# Side-chain replacements in a nanobody against a PqqD family protein

The target was a PqqD family protein from Pseudomonadota: MPVLQDSSVLALSEGVSYQSLGEGEGGVVLHIESGQLFTCNDTTSAFLSAIDGRRSFQELVRTLLEMFDVSEEKLRSDLIALAEQLQQEGIVTIQ

The starting nanobody, numbered sequentially along its chain, was: QVQLQESGGGLVQAGGSLRLSCAASRSLSIFESMNWYRQPPGMQRELVATITNDGSINYADSVKGRFTISRDRARNTVYLQMNSLKPEDTGVYYCNAVQRFIIRVGQPGYWGQGTQVTVSS

Computed backbone of the complex, before any changes:
Amino acid sequence: MPVLQDSSVLALSEGVSYQSLGEGEGGVVLHIESGQLFTCNDTTSAFLSAIDGRRSFQELVRTLLEMFDVSEEKLRSDLIALAEQLQQEGIVTIQ
Amino acid sequence: QVQLQESGGGLVQAGGSLRLSCAASRSLSIFESMNWYRQPPGMQRELVATITNDGSINYADSVKGRFTISRDRARNTVYLQMNSLKPEDTGVYYCNAVQRFIIRVGQPGYWGQGTQVTVSS
């Protein structure tokens, strides 16, 4: 599994569908081929909504920092753990 | 994949102590809570102790004052210190983690394999 860096560009994995359920309502991820469904908390929903295949991880952190009342240190730590979990579940990839 | 590995179980005399460990293969920050359950022989699994991501702690009434849950975030490990053990504490102890960020529908959390604790009179 590739190591996440500030310069890493993330994209939704092929065959994955993500849908926001609205602001503050989280989201849903579907692996289309297997039919496996995931539910997401607010942080994850914001993170997945910001992924466009062009933004770096550093840009994603900056974007989310404007949305949540949290220290940059805590947000970075959470987003690193989240991104690694999303990679393991096959939801996002590093380009 | 997230894996939870319990250790520290064994045979101990009543009044003795044991320390259980649960090592996670991932950062504890991906969990909303880490929990200890136990299953006494022939009985249903029951919650023993909880520590939440924000540090809130709860215990079953039967173990208050004798058991202490704690964690070491740097080592991705949760502990259960068990003092003043009684034969009634005998059972298989399970580590459980509830997911924080994403939840796989149909599998909302992770469980360890369990560690046997036997308290002799």

All structures and binding effects here were computed, and none was measured.

1. The first round made F101S, I102S and V105Q in the binder's CDR3 loop. Phe101 had rested on target Asp78 and Leu82, Ile102 on target Phe38, Cys40 and Gln85, and Val105 on target Leu37 and Phe38. With these replacements, the binder was predicted to grip far worse. No reliable pose emerged, probably because polar side chains left a hydrophobic surface uncovered. The starting design remained the template, the best design so far on which each round was built.

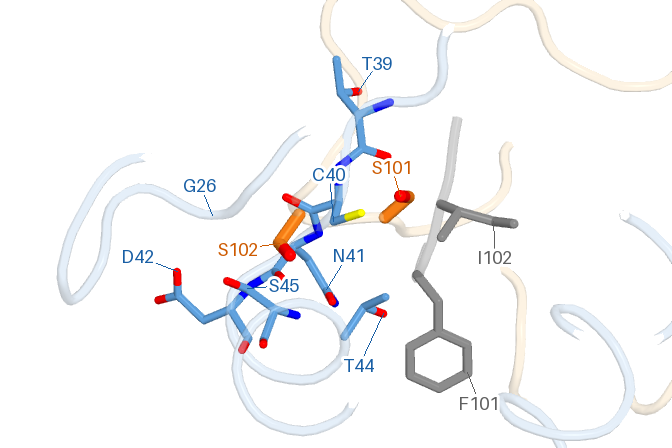
F101S and I102S are overlaid on the template's pose near target Cys40, Asn41 and Thr44, with old side chains gray, new ones orange and target residues blue. The close-ups each come from a single predicted structure, whose polar contacts are dashed; the description keeps to bonds found in a majority of the models.

2. Next came R100G, I102M and V105I. Binder Arg100 had formed a salt bridge with target Asp78, while Ile102 and Val105 shared target Phe38. All told, the variant was expected to bind more weakly and was dropped. Met102 reached further, to target Leu86 and Ile91, but the salt bridge vanished and Ile105 left Phe38. Those losses may have outweighed the added packing.

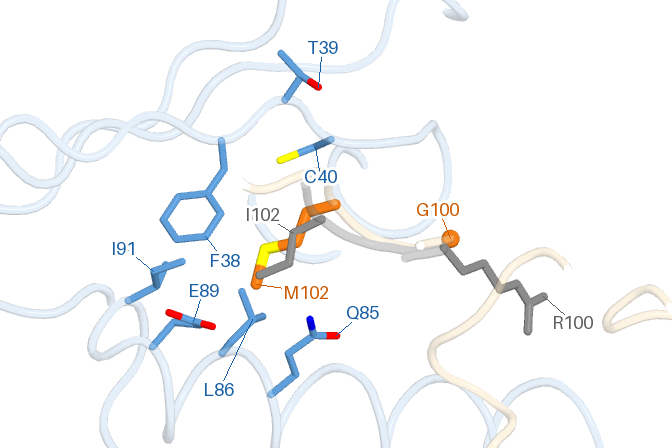
I102M and R100G are shown with target Phe38, Leu86 and Ile91.

3. This round combined I102Y, V105L and Y110L. Binder Ile102 and Val105 had both leaned on target Phe38, whereas Tyr110 only grazed target Gln85 and Glu89. Carrying these, the modelled complex appeared far less stable than the template's. The binder could not be placed with confidence, perhaps because a tyrosine ring was too bulky at 102.

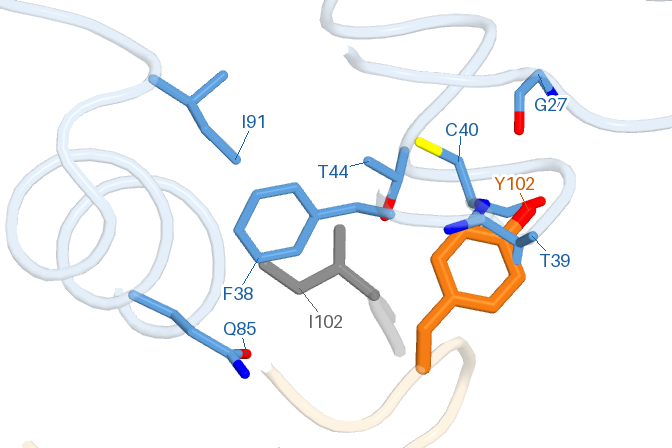
I102Y is overlaid on the template's pose among target Phe38, Cys40 and Gln85.

4. I57T, F101W and V105Q followed. Binder Ile57, in CDR2, had no lasting contact, while Phe101 lay on a target helix at Asp78 and Leu82, and Val105 on a target strand at Leu37 and Phe38. Predicted affinity was reduced. Trp101 added target Ala81, but Gln105 lost Phe38, and both it and binder Arg104 lost hydrogen bonds to target Gln36. A looser hold on the strand was a plausible cause.

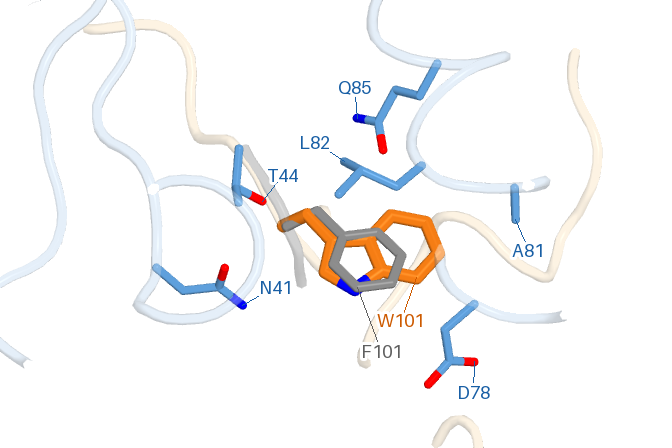
F101W is shown with target Asp78, Ala81 and Leu82.

5. R104D was tried alone. Binder Arg104 had lain against target Phe38, hydrogen-bonded to Gln36 and formed a salt bridge with Glu89. With R104D, the computed grip was far worse, and no dependable pose remained. Aspartate probably brought a repelling charge near Glu89 while being too short to cover Phe38.

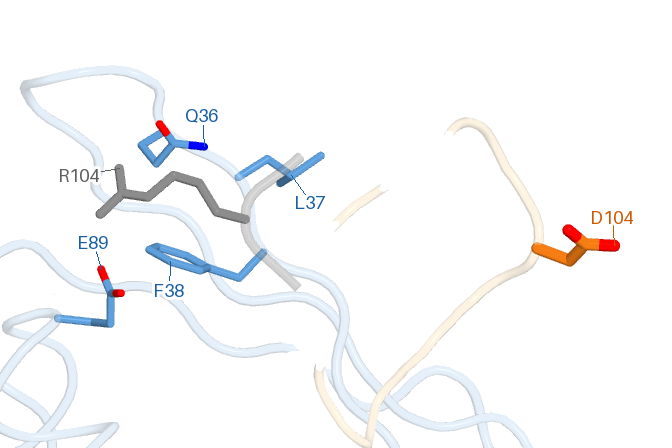
R104D is overlaid on the template's pose beside target Gln36, Phe38 and Glu89.

6. The next replacements were I30F, F101L and I103A. Binder Ile30, in CDR1, had touched target Ala81 and Gln85, Phe101 sat on the same helix, and Ile103 paired its backbone with target Thr39. All told, the variant bound more weakly in the prediction. Phe30 gave up Gln85 for target Ser77 and Asp78, Leu101 added target Thr43, and Ala103 kept the pairing. Binder Arg26 traded its hydrogen bond to target Gln88 for a salt bridge with Glu84. These contacts revealed no single cause.

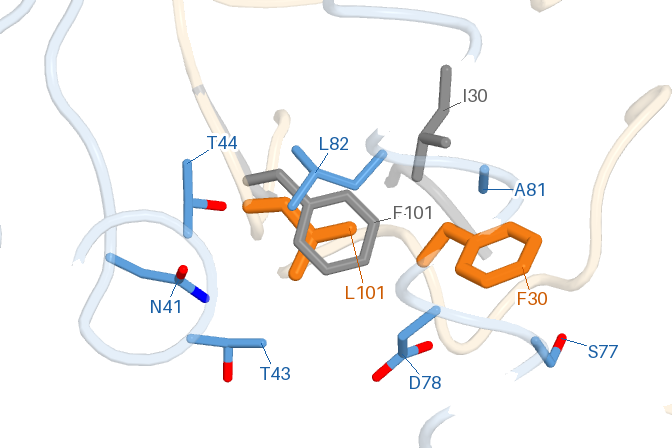
F101L and I30F are shown with target Thr43, Ser77, Asp78 and Ala81.

7. R26F, I30E and F101I changed three binder residues along the target helix, where Arg26 had bonded to Gln88, Ile30 had touched Ala81 and Phe101 had covered Leu82. Carrying them, the modelled complex appeared far less stable than the template's and had no trustworthy pose. Glutamate may have suited this acidic helix poorly, though either other replacement could have contributed.

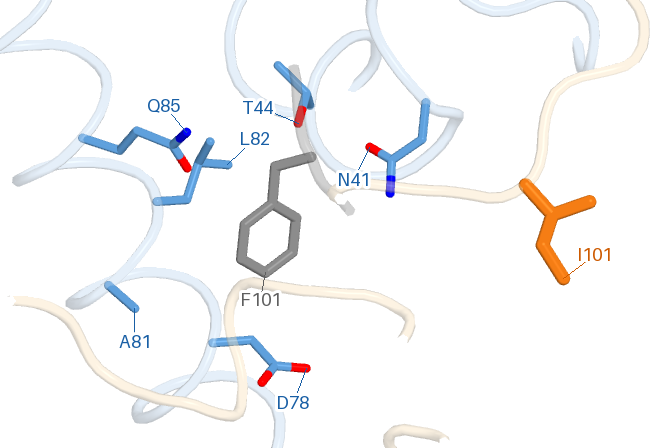
F101I is overlaid on the template's pose near target Thr44, Asp78 and Leu82.

8. Then came R26S, I102E and I103M. Binder Arg26 had met target Gln88, Ile102 had nestled against target Phe38, and Ile103 had paired with target Thr39. Predicted affinity fell sharply, leaving the binder's position uncertain. A charge in the largely hydrophobic site at 102 was one likely cost.

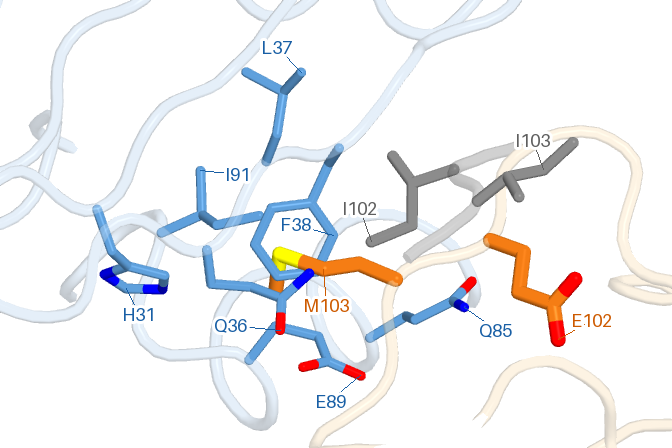
I103M and I102E are overlaid on the template's pose near target Phe38, Glu89 and Ile91.

9. I103F was made by itself, at a binder residue whose only steady contact had been a backbone hydrogen bond to target Thr39. With it, the binder was predicted to grip far worse. No convincing pose was found, suggesting that a large ring could not be accommodated while the backbones stayed paired.

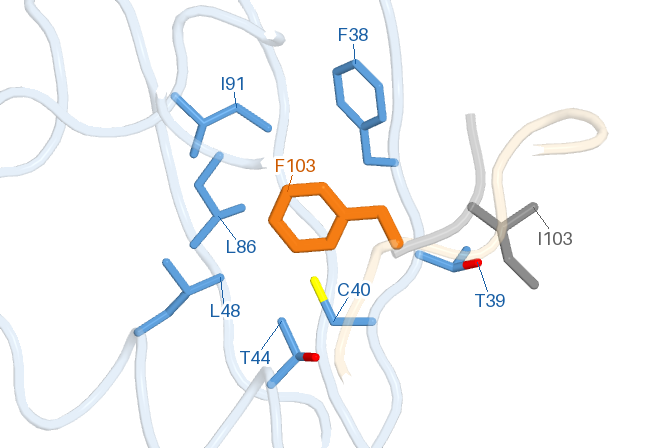
I103F is shown with target Phe38, Thr39 and Cys40.

10. Y110W enlarged a binder side chain that had only brushed target Gln85 and Glu89. All told, this variant was expected to bind more weakly. Trp110 made no lasting contact, binder Phe101 gained target Ala81, and binder Arg100 lost its backbone hydrogen bond to target Asn41. The larger ring may have shifted the loop indirectly.

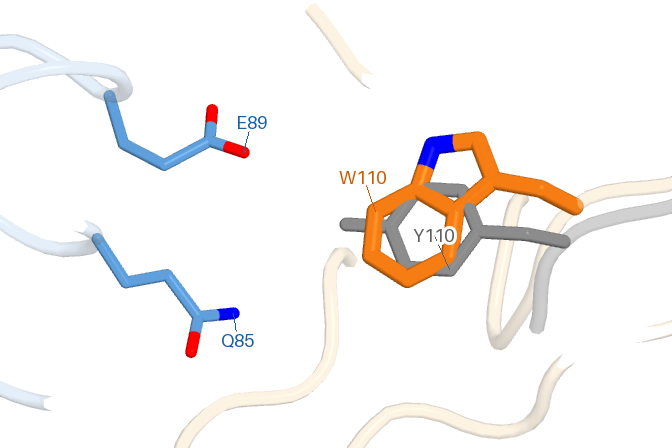
Y110W is shown with target Gln85 and Glu89.

11. This round made Q99H, I103Q and R104V. Binder Gln99 had hydrogen-bonded to target Gln85, Ile103 to target Thr39, and Arg104 had engaged target Gln36, Phe38 and Glu89. Carrying these, the computed complex appeared less stable than the template's. His99 and Gln103 preserved their bonds, but Val104 kept only the packing, and binder Val105 lost its bond to Gln36. The missing polar links probably contributed.

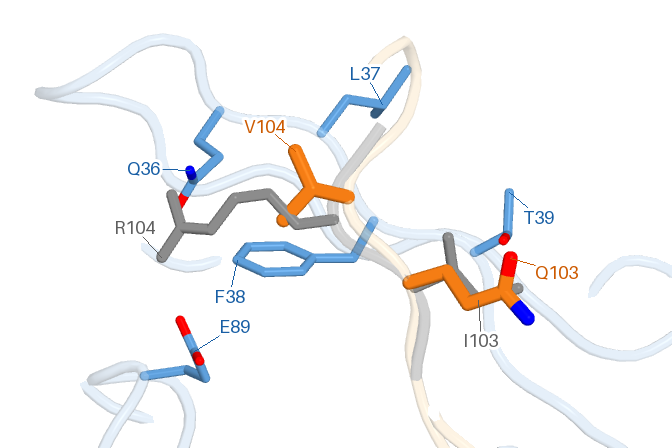
R104V and I103Q are shown with target Gln36, Phe38, Thr39 and Glu89.

12. F101Y, I103F and R104S replaced the binder residues that had met target Leu82, Thr39 and Glu89, respectively. Predicted affinity was greatly reduced, with no reliable pose, and the starting design was still the template. I103F alone had done similar damage, so little could be inferred about the other two.

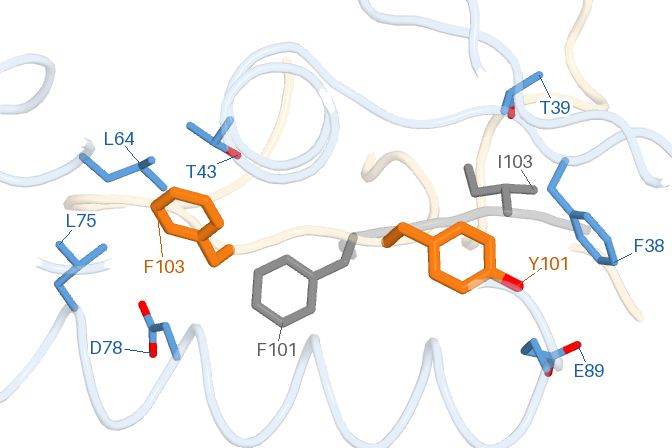
F101Y and I103F are shown with target Phe38, Thr39, Thr43 and Asp78.

13. S29R changed a binder CDR1 serine that had scarcely reached target Asp78 and Ala81. With S29R, the binder was predicted to grip far better, and it became the template. Arg29 lay against target Ser77 and formed a salt bridge with Asp78. Its length apparently carried a positive charge across a gap that serine could not span.

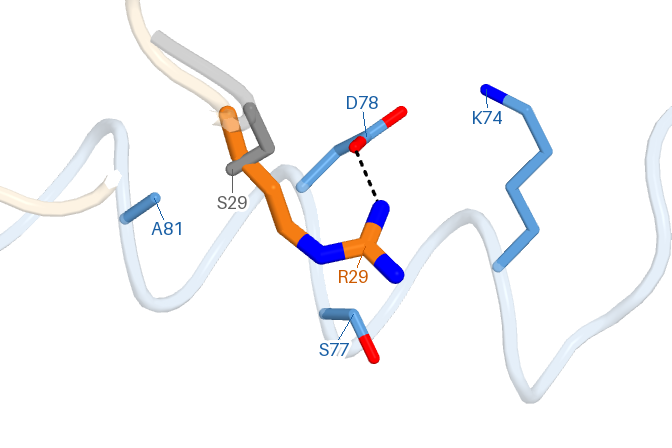
S29R is shown with target Ser77, Asp78 and Ala81.

14. On that template came Q99N, I102M and I103V. Binder Gln99 had grazed target Gln85, Ile102 had touched target Phe38, Thr44, Gln85 and Leu86, and Ile103 had paired with target Thr39. All told, computed binding was far weaker, and the variant was set aside. Asn99 bonded to Gln85, Val103 kept the pairing, and Met102 left Thr44 for target Cys40, Glu89 and Ile91. As in round 2, binder position 105 lost Phe38, so methionine may have disturbed the loop's seating.

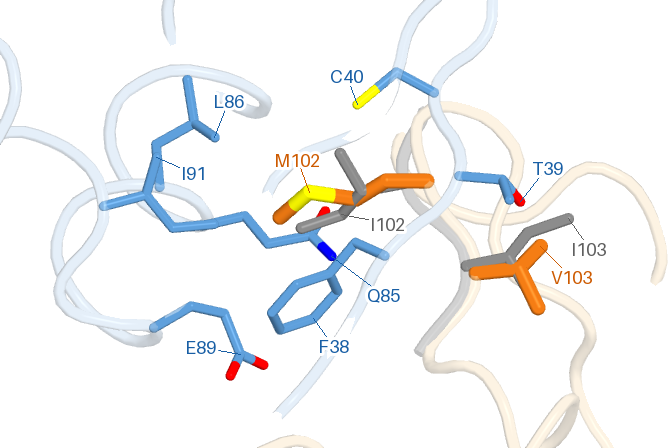
I102M and I103V are shown with target Phe38, Thr39, Leu86 and Ile91.

15. R26M, I103V and R104Q were next. Binder Arg26 had bonded to target Gln88, Ile103 to target Thr39, and Arg104 to target Gln36 and Glu89. Carrying all three, the modelled complex appeared more stable, and this variant became the template. Met26 spread over target Glu84, Gln85 and Gln88, and Val103 stayed paired. Gln104 kept only target Phe38, and binder Ile102 and Val105 also shed contacts. The new helix packing, or the smaller side chain at 103, may have outweighed those losses.

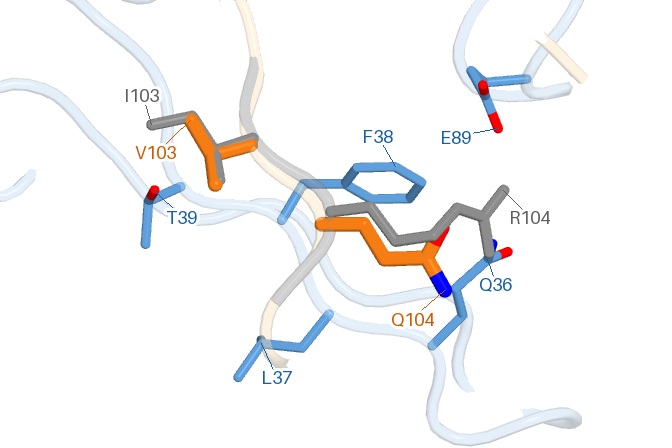
R104Q and I103V are shown with target Gln36, Phe38, Thr39 and Glu89.

16. This round made N53E, F101G and Q104S. Binder Asn53 had no regular partner, Phe101 had covered target Asp78 and Leu82, and Gln104 had touched target Phe38. Predicted affinity dropped steeply, and the pose became uncertain. Glycine removed the ring and probably loosened the backbone that had bonded to target Asn41 and Thr44, although its effect was not isolated.

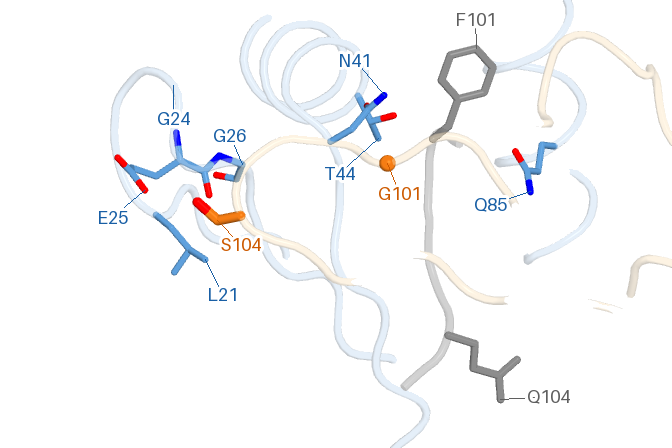
F101G and Q104S are overlaid on the template's pose near target Asn41, Thr44 and Gln85.

17. I57T, V103T and Q104R followed. Binder Ile57 had no steady contact, Val103 had paired with target Thr39, and Gln104 had rested on target Phe38. With these, the predicted grip was about the same, so the template stayed. Thr103 kept the pairing, Arg104 recovered target Gln36 and Glu89, and binder Val105 regained Gln36 and Phe38. The contacts did not explain why this brought no gain.

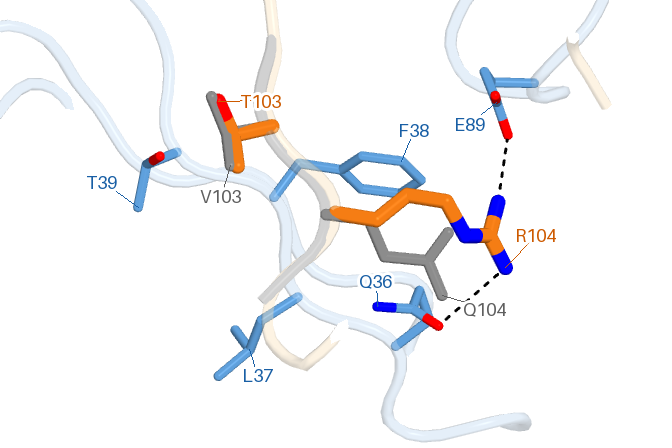
Q104R and V103T are shown with target Gln36, Phe38, Thr39 and Glu89.

18. Q99D was then combined with V103T and Q104R. In the template, binder Gln99 had no lasting contact, while Val103 and Gln104 met target Thr39 and Phe38. All told, the variant was predicted to bind more strongly, and it became the template. The contacts recovered in round 17 returned, and binder Ile102 regained target Thr44. That comparison pointed toward Asp99, although the two variants also differed at 57. Asp99 had no steady target partner, so any benefit was presumably indirect, perhaps through loop shape.

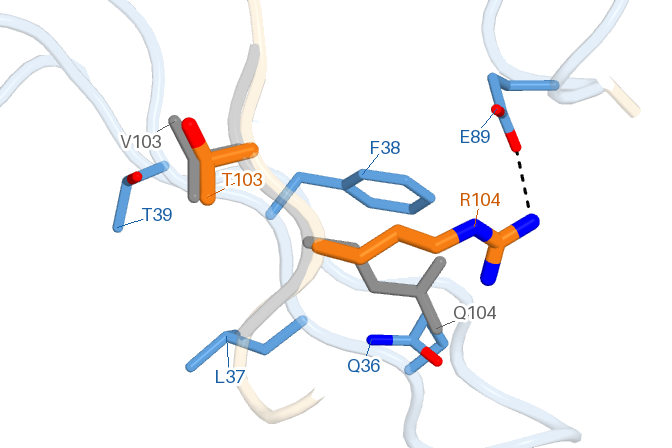
Q104R and V103T are shown beside target Gln36, Leu37, Phe38, Thr39 and Glu89.

19. I30D, N53G and R100Q came next. Binder Ile30 had touched target Ala81 and Gln85, Asn53 had skimmed target Lys74, and Arg100 had bridged to target Asp78 while close to that lysine's like charge. Predicted affinity was greatly reduced. Asp30 lost contact, Gln100 kept only its backbone bond to target Asn41, and binder Met26 came off the helix. Adding a negative charge and removing a positive one beside this acidic surface probably cost more than any relief near Lys74.

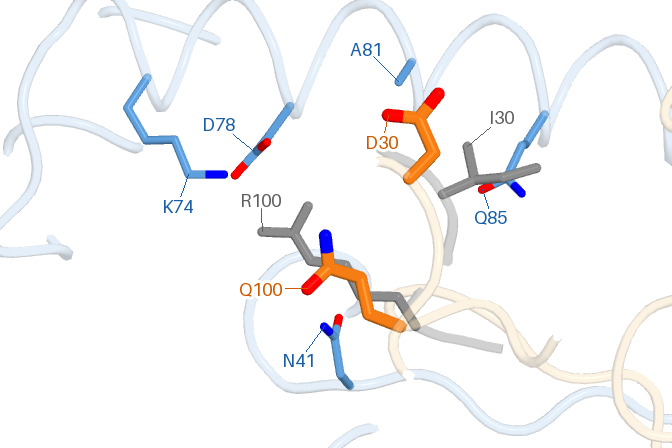
R100Q and I30D are shown with target Lys74, Asp78, Ala81 and Gln85.

The best design came from round 18 and carried R26M, S29R, Q99D and I103T, with Arg104 restored. It was predicted to bind far better than the start, through a confidently modelled interface.

Its sequence was: QVQLQESGGGLVQAGGSLRLSCAASMSLRIFESMNWYRQPPGMQRELVATITNDGSINYADSVKGRFTISRDRARNTVYLQMNSLKPEDTGVYYCNAVDRFITRVGQPGYWGQGTQVTVSS

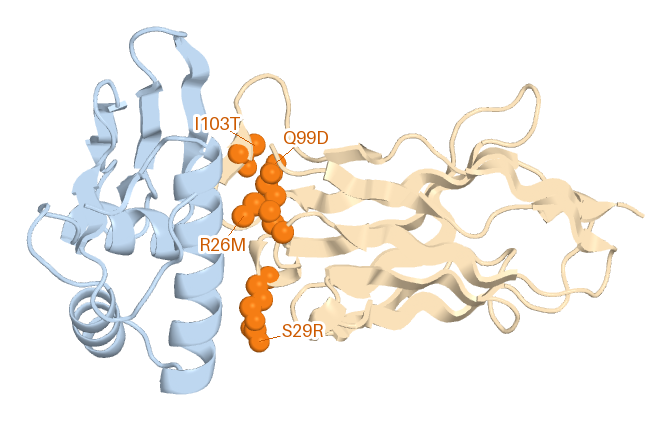
The whole final complex is shown with the target pale blue, the binder pale orange and the side chains that differ from the start as orange spheres.

The predictions favored a binder whose CDR3 backbone paired with target Asn41, Thr39 and Leu37 through positions 101, 103 and 105. Hydrophobic Phe101, Ile102 and Val105 covered the target around Leu82, Leu86 and Phe38, and no variant that replaced any of them came out ahead. Binder position 103 suited a beta-branched side chain, whether isoleucine, valine or threonine. At 104, arginine reached target Gln36 and Glu89, although glutamine was tolerated.

Along the target's acidic helix, the predictions favored binder arginines at 29 and 100 facing Asp78, with Arg29 the clearest single gain. Nonpolar Met26 and Ile30 lay on the same helix, while Asp99 may have helped indirectly. The predictions disfavored phenylalanine at 103, aspartate at 104 and tryptophan at 110, each tested alone. With less certainty, because the replacements came in groups, they also argued against acidic residues at 30 or 102 and very small ones at 101.